Minibinder design against sulfur reduction protein DsrE

The target is sulfur reduction protein DsrE, with the sequence: MVSEGGNIVAKKFLFVVNNGPEDPNRATVPFLTAKALIEKGQEVAIWLYNNSVYLVKENAYQYVQAPGLPPLEDLLLFCCDTHKMPVYIGVSCAVGRGLVDLQHKPLVTFSYGELKSPPDLAQLMMEADDVVGF

The starting binder has the sequence: PSEKIEELLEKVARLMTLADNFTEDKYDEFIEVFREIYEIILKLSDSDKGEDYERVKRYLKRLIDQFAEEFDEEDLELMEKLKKVLN

The two are predicted to dock like this:
Amino acid sequence: MVSEGGNIVAKKFLFVVNNGPEDPNRATVPFLTAKALIEKGQEVAIWLYNNSVYLVKENAYQYVQAPGLPPLEDLLLFCCDTHKMPVYIGVSCAVGRGLVDLQHKPLVTFSYGELKSPPDLAQLMMEADDVVGF
Amino acid sequence: PSEKIEELLEKVARLMTLADNFTEDKYDEFIEVFREIYEIILKLSDSDKGEDYERVKRYLKRLIDQFAEEFDEEDLELMEKLKKVLN
């Protein structure tokens, strides 16, 4: 049976990602998983907090390469450039790391993502079908 | 981004899927997507070639090298042409 958008409604996943370039495997797996879900027709958004805020910083994500996994930049190309996956950057974590100033202005170039705050995360969690921590 | 760069990104996404799940019965499609990408790149203006294009270039160069031993001899000319326009 086929219906016009009813039976094949994509699930909305929210990935809350903790690890940054210091742990390349844990930094990479959420994006690899996001790619796989996108290929299965699902919707994914990523929330970056803690050290993972570096994963969309220019001159940081290009060097994230775990043995046996694709380079992070290729996963970002697929998810973000070709499939427009939303990425949200926890603004407090970025301020705490010197990437964003106290007026929430970027001090570095983020190649992807939007700065967001805890009320935005709460709203995203309410809208998602599944929230998954990495 | 221009219509041409969006078309390029769509083809690159398809290429990535074919590469990740490579099988011999999809080989002809794999080559055809490379050809389509080459044709699009030939038509890009300088204003089309932003940061997203530079990421595409890095990916394509690595992919061609990764599959170097998989290409039939008849398709090697296309790969060399593509490598040249990416440099």

Nothing here was tested in an assay, so every structure and every effect on binding is a model's prediction.

The first design carries A13V, in binder helix 1, where Ala13 lies against the target's Phe78 and Thr82. The mutation is predicted to destabilize the complex. Val13 touches Thr82 and His83 but leaves Phe78, and the binder's Met16 trades its contact with target Asp74 for one with Leu77. The branched side chain probably needs more room than the site offers and shifts the helix.

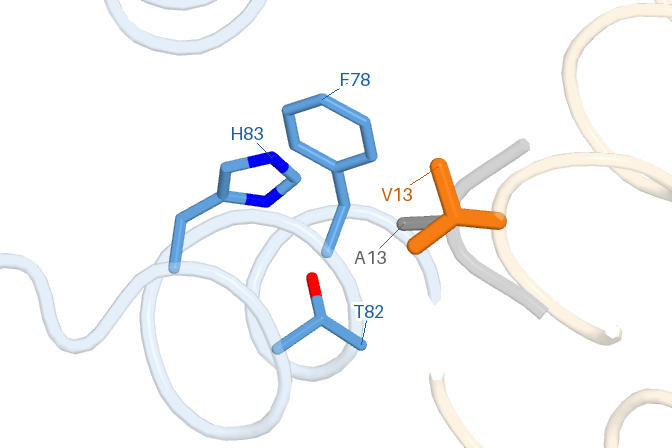
A13V beside target Phe78, Thr82 and His83, with the old side chain in gray, the new one in orange and target residues in blue. Here and below, any dashes link polar atoms that lie close in one sampled model; only those that persist from model to model count as bonds in the text.

E6R/R55F changes both contacting helices. Glu6 in helix 1 forms a salt bridge with target Lys84, while Arg55 in helix 3 pairs with target Asp81 and hydrogen-bonds to Tyr61 and Tyr112. The modelled interaction gets much weaker, and the binder cannot be placed reliably. Arg6 would face a like charge and Phe55 cannot make arginine's polar bonds, so either mutation could be responsible.

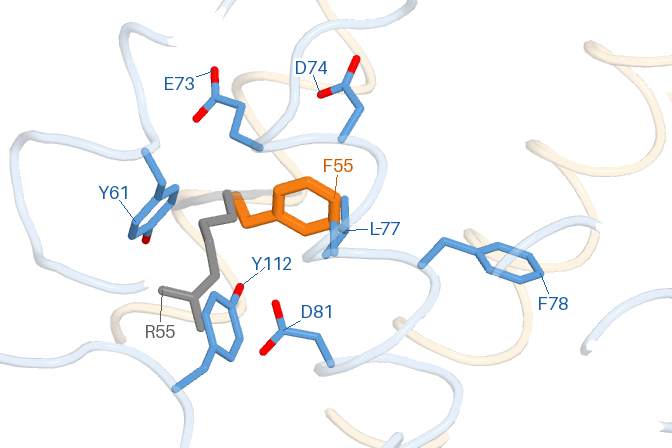
R55F, with the variant laid onto the earlier design's pose, among target Tyr61, Leu77, Asp81 and Tyr112.

Y59I replaces a helix 3 tyrosine that rests against the target's Asp74 and Leu77. Computed binding goes down sharply. No dependable binding arrangement emerges, so the contacts of Ile59 are unknown. The broad ring likely covers this stretch of target helix in a way that a shorter, branched side chain cannot.

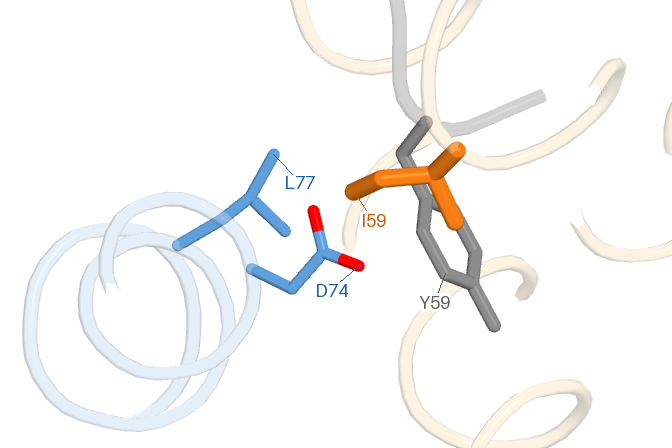
Y59I with target Asp74 and Leu77.

D52S alters a helix 3 aspartate that only grazes the target's Asp81. This design comes out ahead in the prediction and becomes the parent sequence. Ser52 hydrogen-bonds to Asp81. The gain could come from that bond, from removing a negative charge beside another carboxylate, or from both.

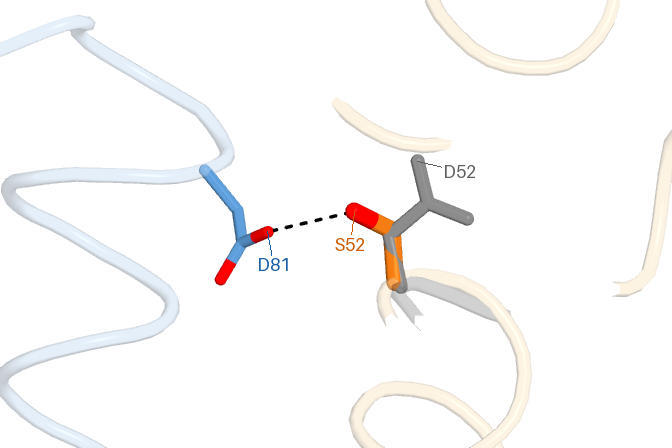
D52S with target Asp81.

E51L removes the neighboring acid on the binder, Glu51, which sits close to the like charge of target Glu58. Computed binding is essentially unchanged, and the parent sequence stays. Leu51 makes no lasting contact with the target. The repulsion it removes may be mild, as it would be at a solvent-exposed edge.

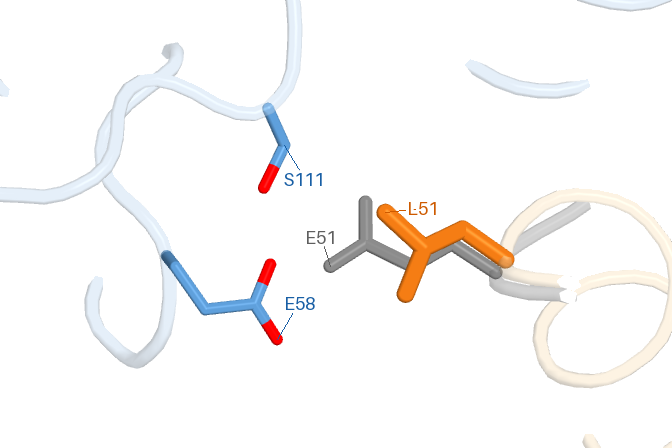
E51L near target Glu58 and Ser111.

In L9D/A13W, both mutations fall in helix 1, where Leu9 lies against target Asp81 and Thr82, and Ala13 against Thr82. The pair is expected to reduce affinity greatly. Asp9 forms a salt bridge with target Lys84, and Trp13 spreads over Phe78, Thr82 and His83, but the binder loses the bonds from Glu6 to Lys84 and from Ser52 to Asp81. Crowding by tryptophan would fit the valine result, although this design cannot separate the two mutations.

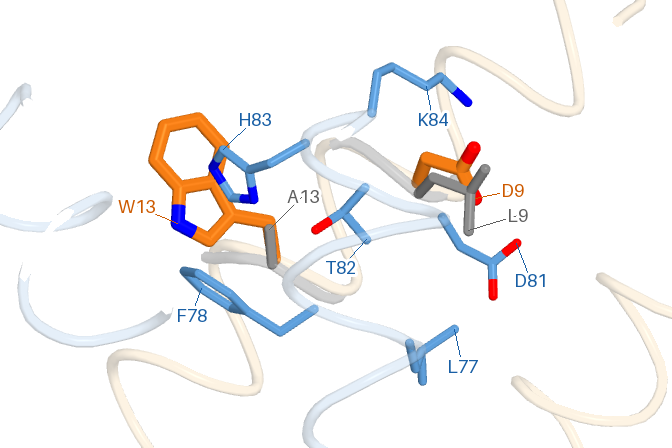
L9D/A13W with target Phe78, Asp81, Thr82, His83 and Lys84.

S52P changes the binder serine that hydrogen-bonds to target Asp81. The design is level with the parent sequence in the prediction, so serine is kept. Pro52 only brushes Asp81 and has no hydroxyl to offer it. Since that costs nothing apparent, the earlier gain probably owes more to removing the aspartate than to adding a hydrogen bond.

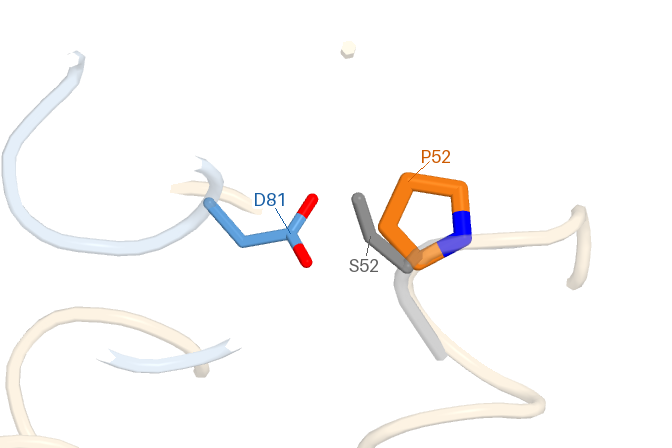
S52P with target Asp81.

R55K keeps the positive charge of binder Arg55, which bridges to target Asp81 and both leans on and hydrogen-bonds to Tyr61 and Tyr112. The modelled interaction gets weaker. Lys55 retains the tyrosine contacts but loses the salt bridge. Elsewhere on the binder, Glu51 gains hydrogen bonds to target Tyr61 and Ser111, and Val56 meets Leu77, without making up the loss. Arginine's wide guanidinium group seems able to serve the tyrosines and the aspartate together, while lysine's single amine cannot.

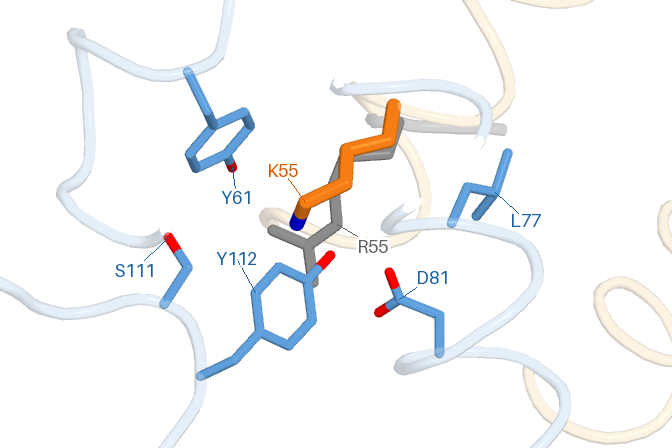
R55K among target Tyr61, Leu77, Asp81, Ser111 and Tyr112.

T17K lengthens a helix 1 residue that makes only glancing contact with target Glu39 and Phe78. No real change in affinity is expected, and the mutation is not kept. Lys17 lies against Phe78 without forming a salt bridge to Glu39, and the binder's Arg55 loses its hydrogen bond to target Tyr61. The position appears to have room for a long side chain but to gain little from this one.

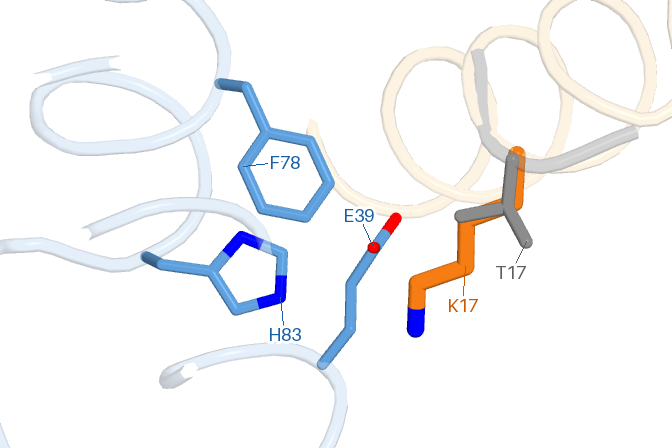
T17K with target Glu39, Phe78 and His83.

L9D/R58L replaces binder Leu9, which contacts target Asp81 and Thr82, and binder Arg58 in helix 3, which forms a salt bridge with target Glu73. Computed binding holds steady, leaving the parent sequence in place. Asp9 touches Thr82 and takes over the Lys84 salt bridge from binder Glu6, while binder Val12 also reaches Thr82. Leu58 has no stable partner. Unless the mutations offset each other, neither original side chain is essential, which points to tryptophan as the main problem in L9D/A13W.

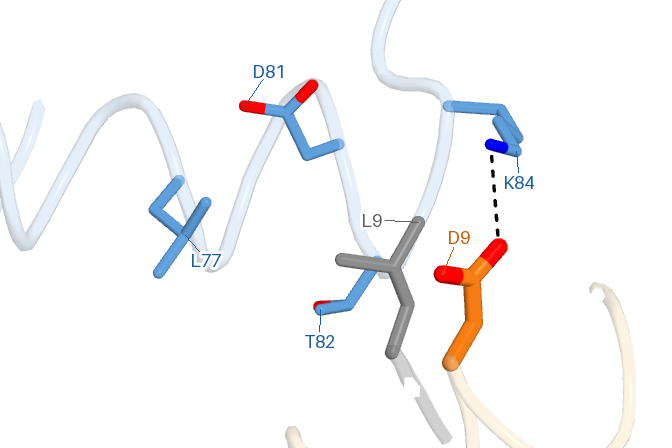
L9D with target Leu77, Asp81, Thr82 and Lys84.

T17R/R55F pairs a mutation at binder Thr17, loosely adjacent to target Glu39 and Phe78, with one at Arg55, the partner of target Tyr61, Asp81 and Tyr112. The design comes out far behind in the prediction. Arg17 only skims the surface. Phe55 nestles against Tyr61, Glu73, Leu77 and Tyr112, but the hydrogen bonds and salt bridge of Arg55 are gone. Phe55 is the likelier cause, since lysine is tolerated at 17 and even a conservative change at 55 is not. Nonpolar contact seems a poor substitute for those bonds.

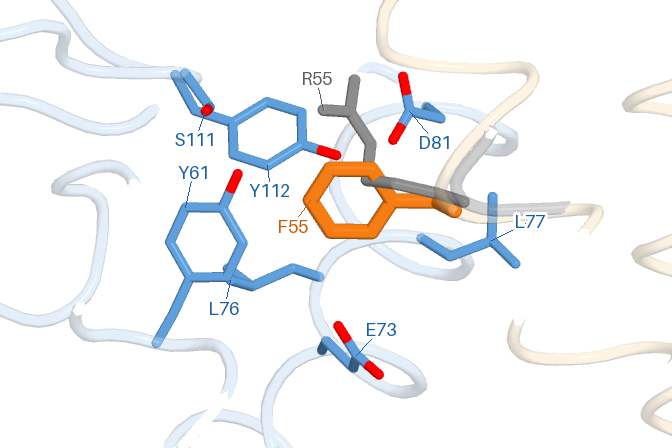
R55F among target Tyr61, Glu73, Leu77, Asp81 and Tyr112.

L9I/R58E again changes the binder leucine beside target Asp81 and Thr82 and the arginine paired with target Glu73. It is predicted to destabilize the complex severely. Ile9 keeps only the Thr82 contact, and the binder's new Glu58 finds no regular partner. Because leucine at 58 also gives up the salt bridge with no evident cost, the likelier trouble is a negative charge facing the target's Glu73 and Asp74. A contribution from the branched Ile9 cannot be excluded.

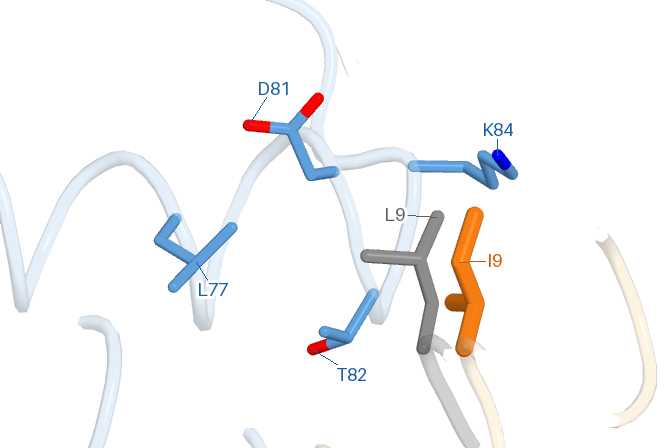
L9I with target Leu77, Asp81, Thr82 and Lys84.

M16R puts a charge in helix 1 where methionine lies across target Asp74 and Phe78. Computed binding goes down. Arg16 hydrogen-bonds to the backbone of Asp74, but it leaves Phe78 and presses against the target's positively charged Lys35. Repulsion and the lost aromatic contact plausibly outweigh the new bond, even though much of the surrounding surface is acidic.

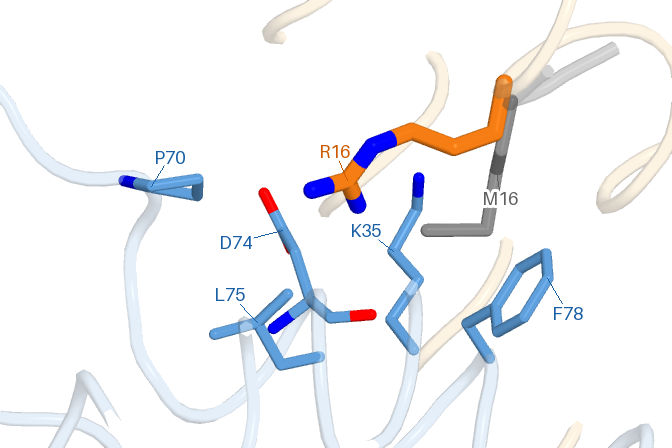
M16R with target Lys35, Asp74 and Phe78.

E51V places a branched nonpolar residue at binder Glu51, near target Glu58. The modelled interaction is about as strong as before, so the parent sequence is retained. Like leucine, Val51 stays largely clear of the target, suggesting that this position contributes little. The hydrogen bond from binder Arg55 to target Tyr61 disappears, as it does in some other neutral designs, so that bond alone seems dispensable.

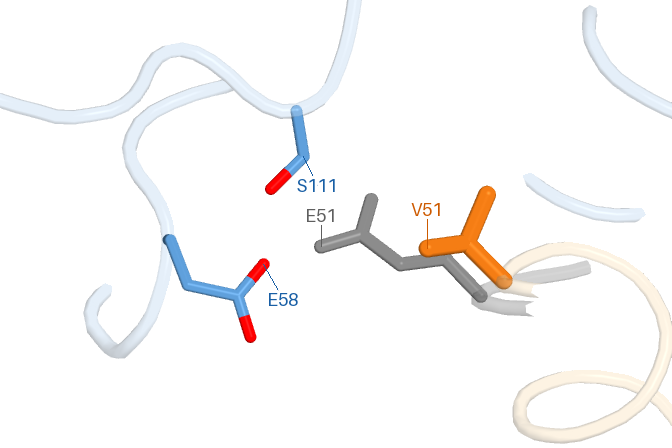
E51V near target Glu58 and Ser111.

A13L offers a longer, more flexible side chain at binder Ala13, which touches target Thr82 in the parent sequence. The mutation is expected to reduce affinity. Leu13 reaches Phe78 and His83 as well as Thr82, yet binder Met16 loses target Asp74, as it does with Val13. The helices probably approach so closely here that added bulk disturbs the fit even while making new contacts.

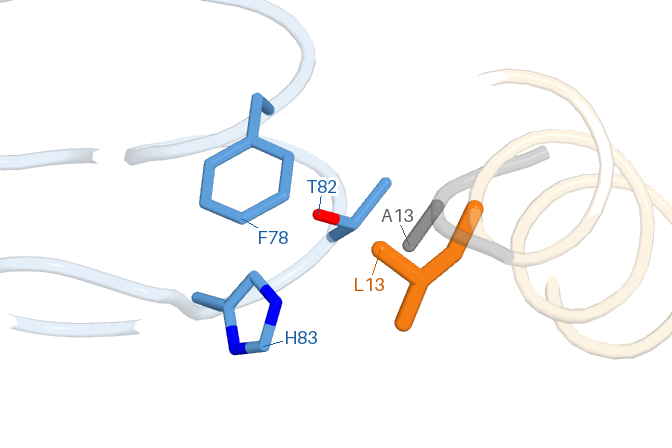
A13L with target Phe78, Thr82 and His83.

P1N/M16Q changes the binder's terminal proline, which has no persistent target contact, and Met16, which lies across target Asp74 and Phe78. The pair is predicted to stabilize the complex and is carried forward. Gln16 hydrogen-bonds to the backbone of Asp74 and stays against Phe78. Asn1 just grazes target Lys84, and the backbone of binder Leu9 gains a hydrogen bond to Thr82. Glutamine is the more plausible contributor, since it makes the same kind of bond as Arg16 without bringing a positive charge near Lys35, but neither mutation is tested alone.

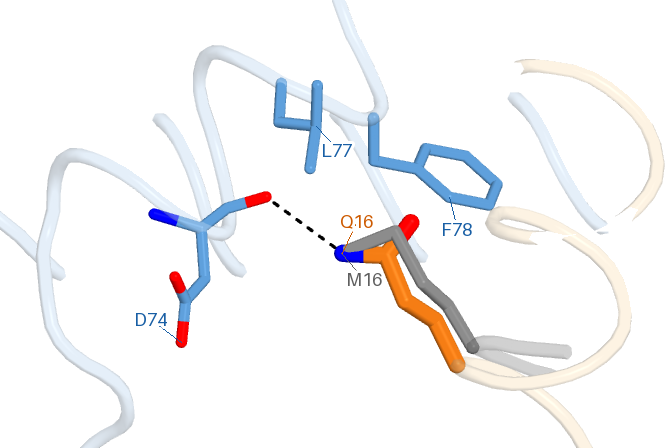
M16Q with target Asp74, Leu77 and Phe78.

The best design overall carries P1N/M16Q/D52S and comes out ahead of the starting binder in the prediction, with a confidently modelled interface. Its sequence is: NSEKIEELLEKVARLQTLADNFTEDKYDEFIEVFREIYEIILKLSDSDKGESYERVKRYLKRLIDQFAEEFDEEDLELMEKLKKVLN

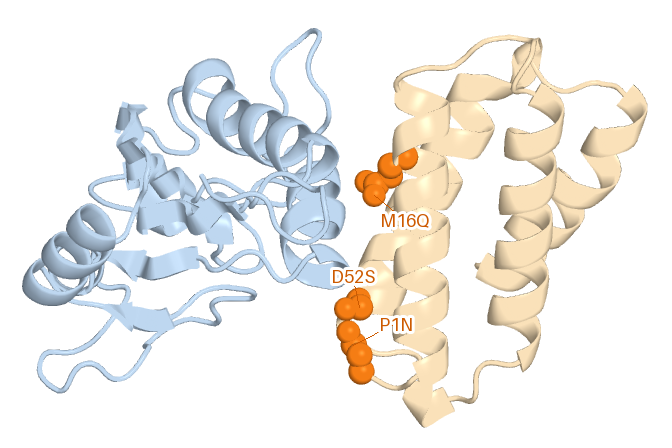
The whole final complex, with the target in pale blue, the binder in pale orange and the side chains that differ from the start as orange spheres.

The predictions favor a binder that lays helices 1 and 3 along the target's largely acidic stretch from Glu73 to Lys84. In helix 3, position 55 needs arginine to join the target's Asp81 to the site formed by Tyr61 and Tyr112, and position 59 favors tyrosine over Asp74 and Leu77. Position 52 does best with a small, uncharged residue beside Asp81. Binder Arg58 and Arg62 complement target Glu73 and Asp74, although Arg58 appears replaceable by a neutral residue and Arg62 is untested.

In helix 1, the predictions favor alanine at 13, close against target Phe78 and Thr82, and an uncharged side chain at 16 that stays on Phe78, with glutamine also able to bond to the Asp74 backbone. Binder Glu6 and Asp20 pair with target Lys84 and Lys35, though neither is tested in isolation. Binder positions 17 and 51 look permissive, and 9 appears to accept aspartate. The changes to avoid are bulk at 13, arginine at 16, an acid at 52 or probably at 58, and giving up Arg55 or the ring of Tyr59.